# Design review: a nanobody against a Moraxellaceae DNA packaging protein

The nanobody covers a surface of this DNA packaging protein made up of a short strand near the N-terminus, the helical face beside it and a nearby loop. The patch combines exposed backbone with hydrophobic, polar and acidic side chains.

Target sequence: MISPEITLDEVKKSLAITHTANDDYILSLIPTAIQHVEDDIDRPLNDAICLTADGETKLPLRQAILMMVGTLYDQRTSQQVERIYDNPAYARLTAKYRRMGV

Starting nanobody: DVQLVESGGGLVQPGGSLRLSCAYSGSGIYVYRVDWYRQAPGKERELVAGIRRNDGGGADSTNYADSVKGRFTISRDSAKNTVYLQMNSLKPEDTAVYYCNALIIVSRSVRYYWGQGTQVTVSS

Predicted starting complex, target first:
Amino acid sequence: MISPEITLDEVKKSLAITHTANDDYILSLIPTAIQHVEDDIDRPLNDAICLTADGETKLPLRQAILMMVGTLYDQRTSQQVERIYDNPAYARLTAKYRRMGV
Amino acid sequence: DVQLVESGGGLVQPGGSLRLSCAYSGSGIYVYRVDWYRQAPGKERELVAGIRRNDGGGADSTNYADSVKGRFTISRDSAKNTVYLQMNSLKPEDTAVYYCNALIIVSRSVRYYWGQGTQVTVSS
């Protein structure tokens, strides 16, 4: 069973990156971004509530991952991932999936 | 092709021990995280323990479900491409099929992979 895939190409499209100079670095950010989103909602993304019937990551969570990669990429010399938490769009994308009381 | 294969399950008496193995293989893979899940008949699959790489080159980070803390230990042997779950002080409620699940970078993408499961039965 193979469940949700995030590709380098879709990340690059989301960030409007057309060159290949940082491909390995961007690819390495994807699992880190996934971990951040999972920590923010206090549940793993392979949880059934996070998946469509076809086993794909639900679109709001997919978009949250892409936003997190973008934040990490923009700050590759910075340690301030906290800027995404000032963005109300990120909060709206993740709110439905947060585990209550944890 | 990426594969995860669990082994080490079996029948054991209460208080006994087992060590499960999750062997992973595939060309050009980077295994970022491995979790152990378990599922008893008629119950939902639940997270048991996880281990993930630390980007700073330090020790891996681990986490455990409350029901297994102090009894189960997860570890990784990178030379053997294997993650272990050492299960001590086993109880009948630990009876389940145990699955490994891995978050893997491969072929310029990131996805989860599941193993086929291994049965653990704890009974008198």

Numbering runs sequentially along each chain and follows no antibody scheme. All structures and outcomes here are computed predictions, plausible but untested by experiment. Each step modifies the working design, meaning the best one so far.

## 1. Arg52 to Gln, Val110 to Tyr, Arg111 to His

In the binder, CDR2 Arg52 hydrogen-bonds to target Gln35. In CDR3, Val110 pairs its backbone with target Ile6 and rests against Ile30 and Pro31, while Arg111 forms a salt bridge with target Glu5. The predicted verdict on replacing all three is a greatly impaired binder. The model cannot place it reliably. Tyrosine may crowd the helix, but no single substitution can be blamed.

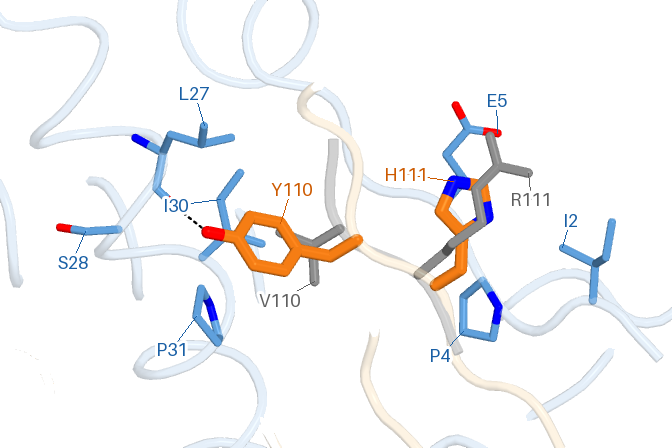
Val110 to Tyr and Arg111 to His near target Glu5, Ile30 and Pro31, with old side chains gray, new ones orange and target residues blue. Only one of the repeated predictions is pictured each time, with dashes for its possible hydrogen bonds; only those that persist from model to model count as bonds in the text.

## 2. Arg33 to Leu

Arg33 in CDR1 hydrogen-bonds to target Gln35 and forms a salt bridge with Glu38. Grafting leucine onto the working design loosens its predicted grip. Leucine lies against Gln35 but cannot make either polar interaction, which probably explains the loss.

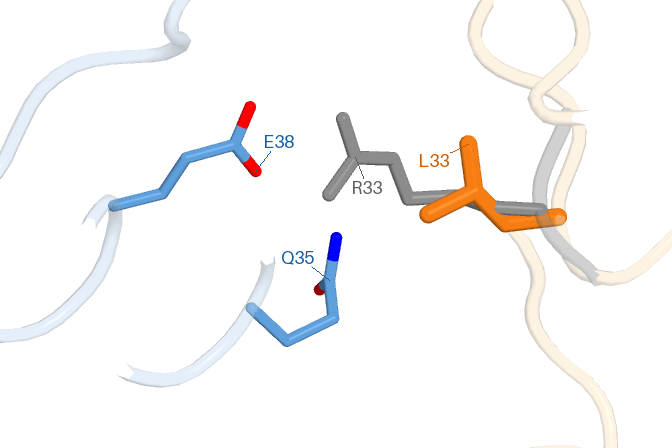
Arg33 to Leu, with target Gln35 and Glu38.

## 3. Arg52 to His

Binder Arg52 lies against target Gln35 and hydrogen-bonds to it. Versus the working design, the histidine variant is predicted to bind about equally well. Histidine only grazes Gln35, suggesting that the hydrogen bond contributes little. Arginine stays.

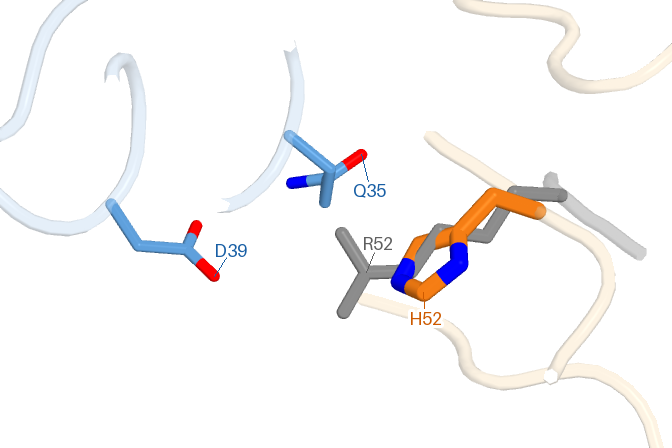
Arg52 to His, with target Gln35 and Asp39.

## 4. Arg33 to His

Histidine replaces the binder arginine that spans target Gln35 and Glu38. The model marks this as probably a worse binder. His33 touches Gln35 and still hydrogen-bonds to it, so the missing salt bridge to Glu38 is the likely cost.

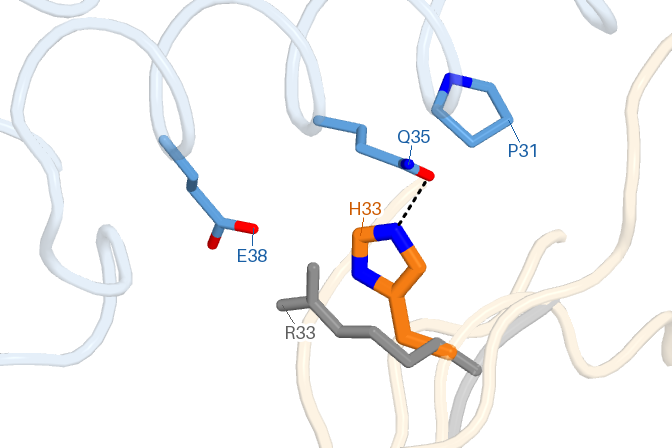
Arg33 to His, with target Pro31, Gln35 and Glu38.

## 5. Arg52 to Thr

A short polar side chain replaces the CDR2 arginine that reaches target Gln35. In predicted binding, the variant and the working design roughly tie. Thr52 makes no lasting contact with the target, so this position appears to carry little of the interface. The substitution is not kept.

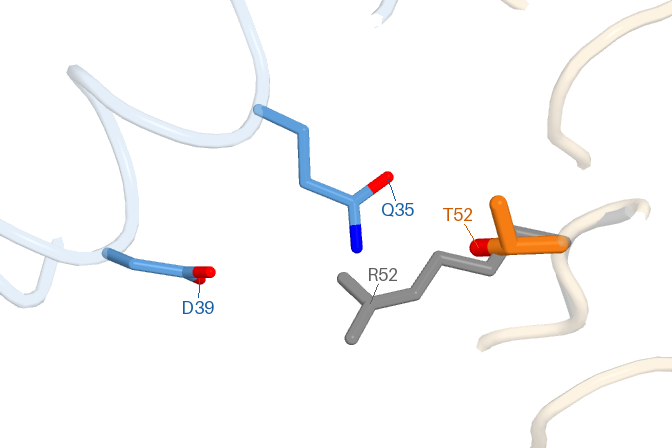
Arg52 to Thr, with target Gln35 and Asp39.

## 6. Leu103 to Asp

Leu103 in CDR3 sits against target Pro31 and Ile34. The aspartate variant is expected to lose much of its affinity. No dependable bound arrangement emerges, probably because a carboxylate must shed water to occupy this nonpolar patch and gains little in return.

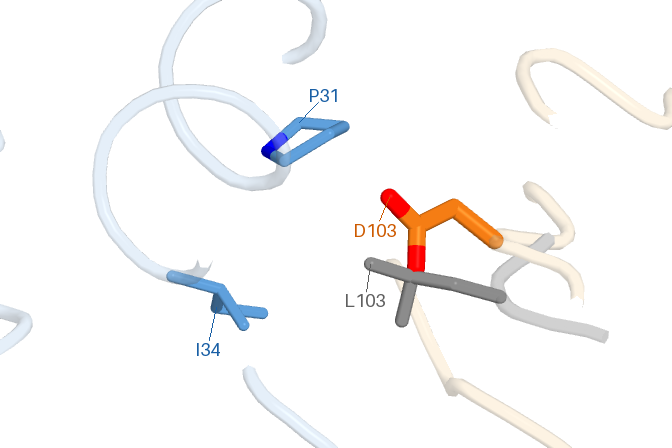
Leu103 to Asp, with target Pro31 and Ile34.

## 7. Arg111 to Met

Binder Arg111 lies along target Glu5 and pairs with its charge. The computed verdict on methionine is an impaired binder. Met111 still touches Glu5 but makes no salt bridge. A positive side chain may suit this acidic neighbor better than a nonpolar one.

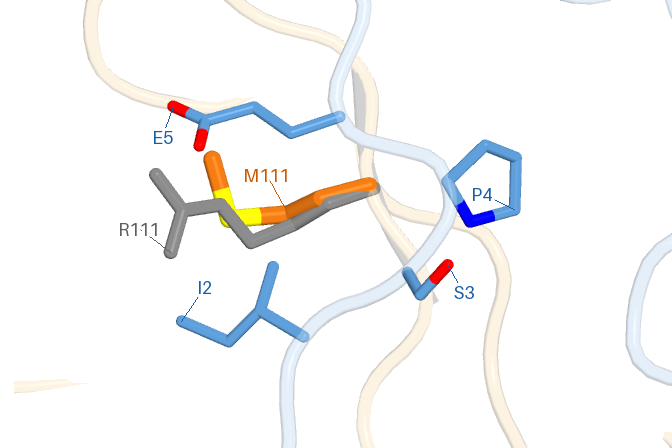
Arg111 to Met, with target Ile2, Pro4 and Glu5.

## 8. Ser109 to Gln

Ser109 in CDR3 hydrogen-bonds to target Glu5 and fits against both Glu5 and Thr7. Putting glutamine here weakens the working design's modelled hold on the target. Gln109 makes the same contacts, so they do not explain the decline.

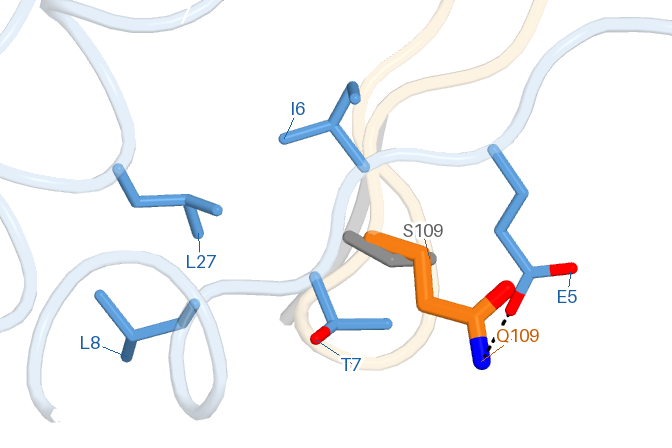
Ser109 to Gln, with target Glu5 and Thr7.

## 9. Tyr113 to Gln

Tyr113, at the end of CDR3, has no persistent contact with the target. Compared with the working design, the glutamine variant is predicted to bind better, and it is carried forward. Gln113 just brushes target Ser3, while binder Arg111 loses its salt bridge to Glu5. These contacts do not account for the gain, though they suggest that this bridge is dispensable.

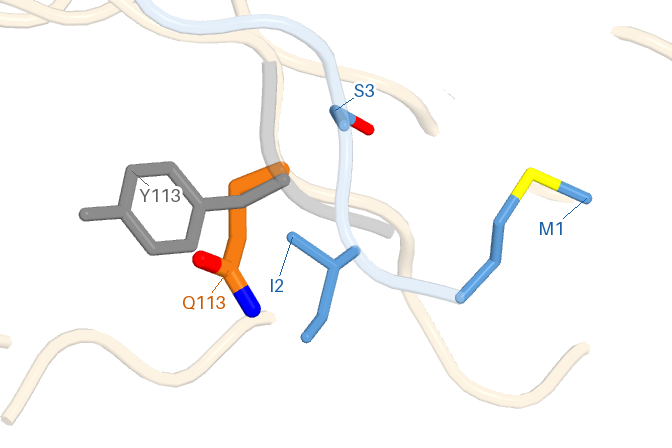
Tyr113 to Gln, with target Met1, Ile2 and Ser3.

## 10. Ser109 to Arg

Arginine replaces the binder serine that hydrogen-bonds to target Glu5 and touches Thr7. The prediction reads as a probably neutral change. Arg109 trades the hydrogen bond for a salt bridge with Glu5 and still meets Thr7. The cost of ordering a long side chain may offset the charge pairing. Serine stays.

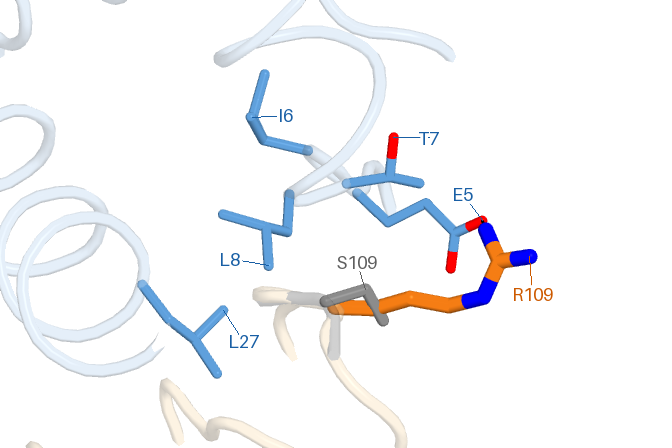
Ser109 to Arg, with target Glu5 and Thr7.

## 11. Arg108 to Trp

Arg108 in CDR3 shares a backbone hydrogen bond with target Leu8 and a salt bridge with Asp23. Tryptophan against the working design is about a draw in computed binding. Trp108 keeps the backbone bond and leans on target Leu8 and Leu27, so hydrophobic contact may compensate for the lost bridge. Arginine is retained.

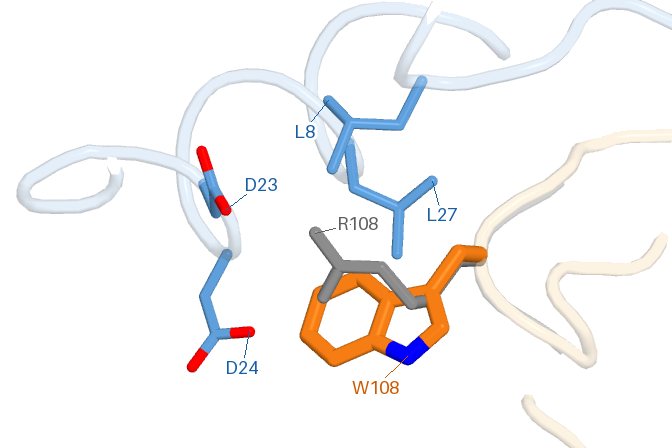
Arg108 to Trp, with target Leu8, Asp23 and Leu27.

## 12. Arg33 to Lys, Ser109 to Met, Arg111 to Asn

Binder Arg33 engages target Gln35 and Glu38, while binder Ser109 hydrogen-bonds to target Glu5, which Arg111 also touches. This variant is predicted to suffer a large loss of affinity.

Lys33 preserves the arginine's interactions. Met109 meets Glu5 and Thr7 without a hydrogen bond, and Asn111 touches target Ile2 and Glu5. Binder Tyr112 also loses its backbone hydrogen bond to target Ser3 and its contact with Asn46. Disruption along the strand is a plausible cause, although the substitutions are not separated.

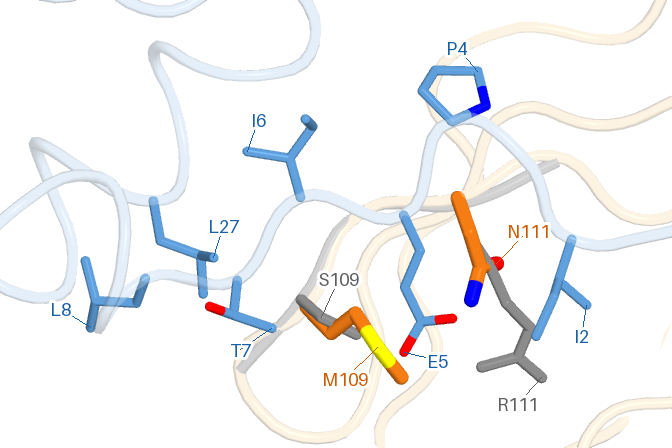
Ser109 to Met and Arg111 to Asn, with target Ile2, Glu5 and Thr7.

## 13. Arg33 to Val

A short, branched side chain replaces the binder's link to target Gln35 and Glu38. The model's verdict is a severely impaired binder. Val33 has no sustained target contact, presumably lacking both the reach and the polarity for this part of the helix.

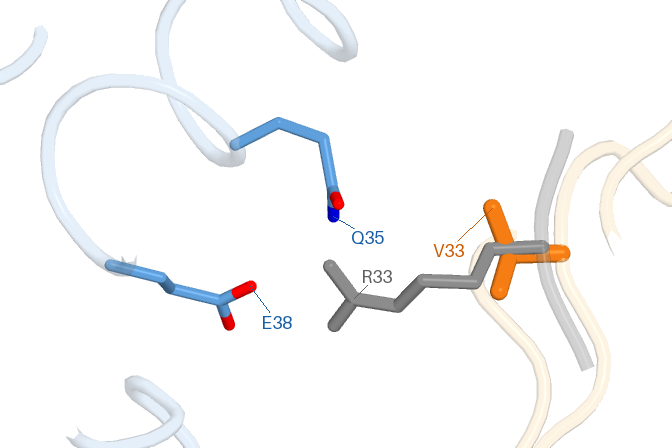
Arg33 to Val, with target Gln35 and Glu38.

## 14. Leu103 to Pro

Binder Leu103 covers target Pro31 and Ile34. Introducing proline greatly loosens the predicted grip, and the model finds no convincing placement for the nanobody. Proline lacks leucine's reach and its backbone NH, so it may both uncover the patch and distort CDR3.

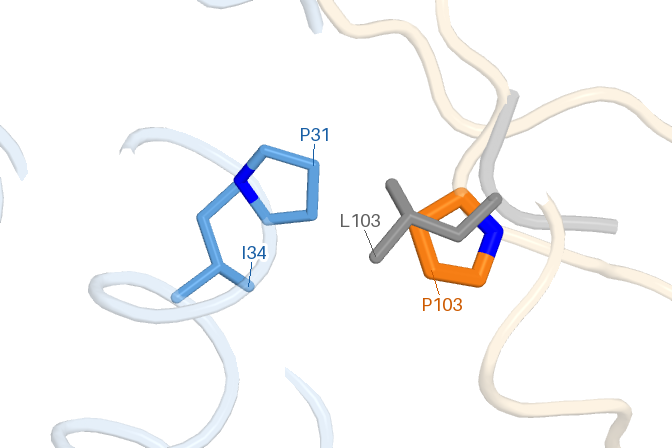
Leu103 to Pro, with target Pro31 and Ile34.

## 15. Tyr32 to Ile, Arg33 to Met, Ser109 to Tyr

In CDR1, Tyr32 rests on target Pro31 and Arg33 bonds with Gln35 and Glu38. Binder Ser109 contacts target Glu5 and Thr7. Relative to the working design, the combination is predicted to bind far worse.

Ile32 touches Pro31 and Gln35, Met33 scarcely reaches Glu38, and Tyr109 retains only Thr7. Binder Leu103 also leaves Pro31. New salt bridges join binder Arg52 to target Glu38 and binder Arg108 to target Asp9, though Arg108 also nears the target's positive Lys12. Losing Arg33 probably contributes, given the single substitutions there.

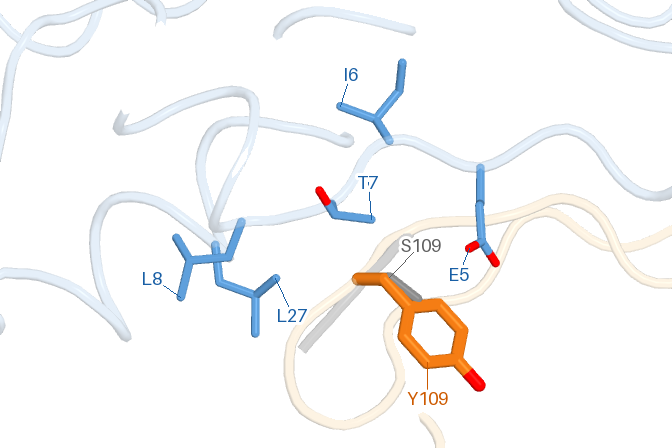
Ser109 to Tyr, with target Glu5 and Thr7.

## 16. Arg33 to Gly

This substitution removes the binder side chain serving target Gln35 and Glu38. By the model's reckoning, it probably gives a worse binder. Gly33 makes no stable target contact, again pointing to the value of arginine's polar interactions. The contacts do not explain why glycine costs less than valine.

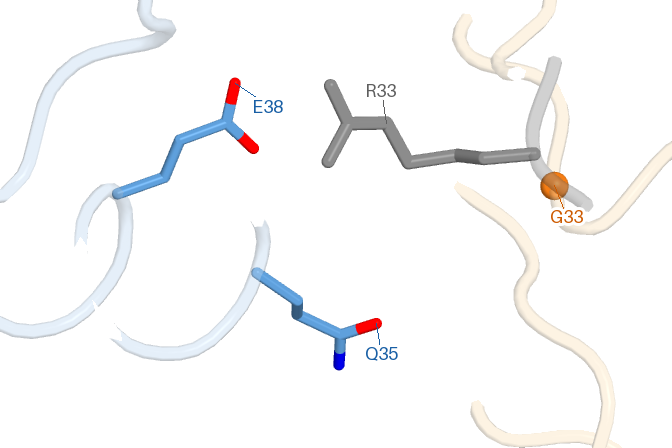
Arg33 to Gly, with target Gln35 and Glu38.

## 17. Tyr32 to Phe, Ser107 to Gly, Val110 to Ala

Binder Tyr32 touches target Pro31, and Ser107 in CDR3 has no regular target partner. Binder Val110 bonds to the backbone of target Ile6 and contacts Ile30 and Pro31. In predicted binding, the advantage goes to the variant, which becomes the working design.

Phe32 and Ala110 keep their predecessors' contacts, and Gly107 skims target Leu27. Binder Arg52 regains a hydrogen bond to target Gln35, and Arg108 gains a salt bridge to target Asp9 while approaching the like-charged Lys12. Glycine may let the loop settle differently, but the gain belongs to the combination.

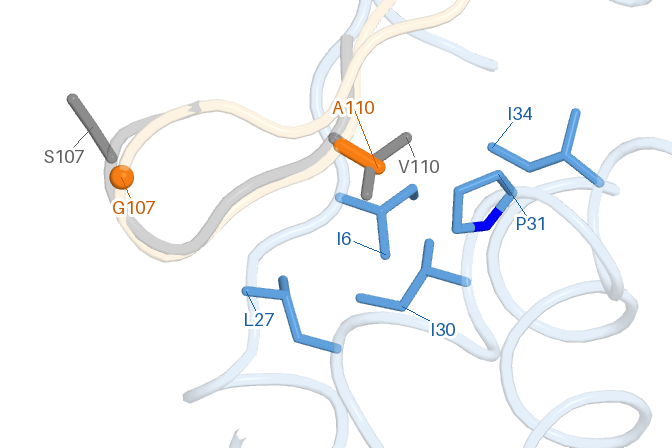
Val110 to Ala and Ser107 to Gly, with target Ile6, Leu27, Ile30 and Pro31.

## 18. Ala110 to Val

This step restores valine where binder Ala110 pairs with target Ile6 and touches Ile30 and Pro31. The variant is expected to keep about the same affinity. Its contacts are unchanged, suggesting that either small side chain fits and that the previous gain owes more to Phe32, Gly107 or both. Alanine stays.

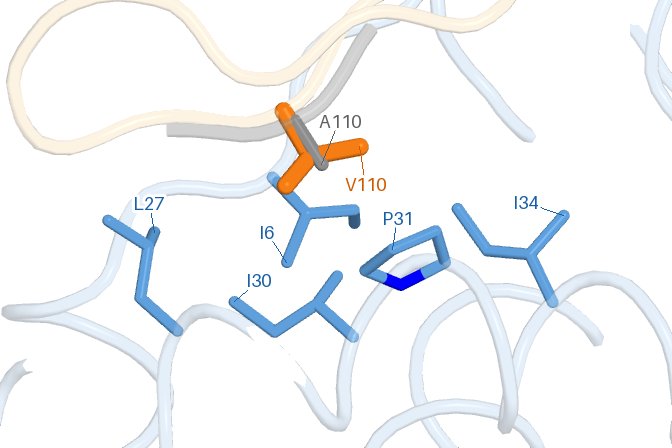
Ala110 to Val, with target Ile6, Ile30 and Pro31.

## 19. Tyr112 to Phe

Tyr112 in CDR3 makes a backbone hydrogen bond to target Ser3, hydrogen-bonds to Glu38 and touches Asn46. The predicted verdict on phenylalanine is an improved binder, and the substitution is kept. Phe112 gives up the Glu38 bond, pairs its backbone with target Pro4, and nestles among Pro4, Ile34 and Asn46. Without the hydroxyl, the ring may seat better against the nonpolar Pro4 and Ile34.

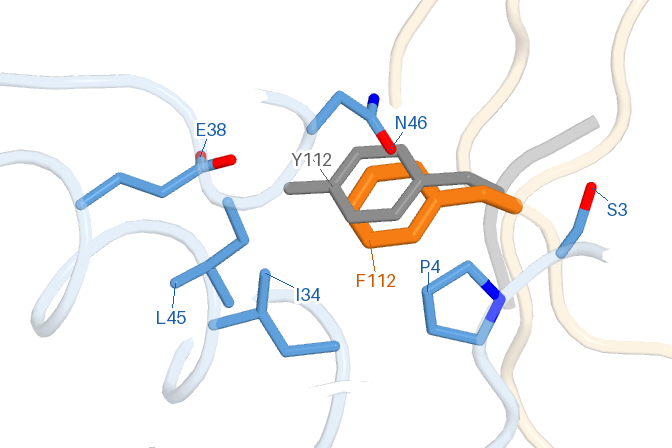
Tyr112 to Phe, with target Pro4, Ile34, Glu38 and Asn46.

## The resulting design

The best design comes from step 19 and carries Tyr32 to Phe, Ser107 to Gly, Val110 to Ala, Tyr112 to Phe and Tyr113 to Gln. It is predicted to bind far better than the starting nanobody, with a confidently modelled interface.

Final nanobody: DVQLVESGGGLVQPGGSLRLSCAYSGSGIYVFRVDWYRQAPGKERELVAGIRRNDGGGADSTNYADSVKGRFTISRDSAKNTVYLQMNSLKPEDTAVYYCNALIIVGRSARFQWGQGTQVTVSS

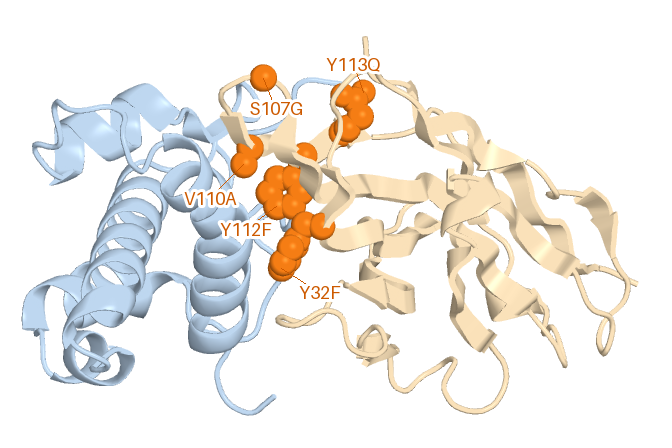
The whole final complex, with the target pale blue, the binder pale orange and side chains that differ from the start as orange spheres.

## What this target wants from a binder

The predictions favor a CDR3 that follows the target's strand and covers the adjacent helix. Binder positions 108, 110 and 112 make backbone hydrogen bonds to target Leu8, Ile6 and Pro4, respectively. The nonpolar surface suits leucine at binder position 103, alanine or valine at 110, and phenylalanine over tyrosine at 112. Binder Ile105 also lies on that surface, while Tyr37, Asn101 and Trp114 meet target Asn46, but these four positions remain untested.

At binder position 33, the predictions favor a long, positive side chain reaching target Gln35 and Glu38. Arginine outperforms every single replacement tried, and lysine appears only within a much poorer combination. Beside target Glu5, they favor serine or arginine at 109 and arginine at 111. Gln113 and the combination containing Phe32 and Gly107 also help, for less clear reasons. Position 52 tolerates histidine or threonine, and 108 accepts tryptophan.

The predictions argue against aspartate or proline at 103, short or uncharged residues at 33, glutamine at 109 and methionine at 111. Tyrosine at 110 is suspect, although it is seen only alongside other substitutions.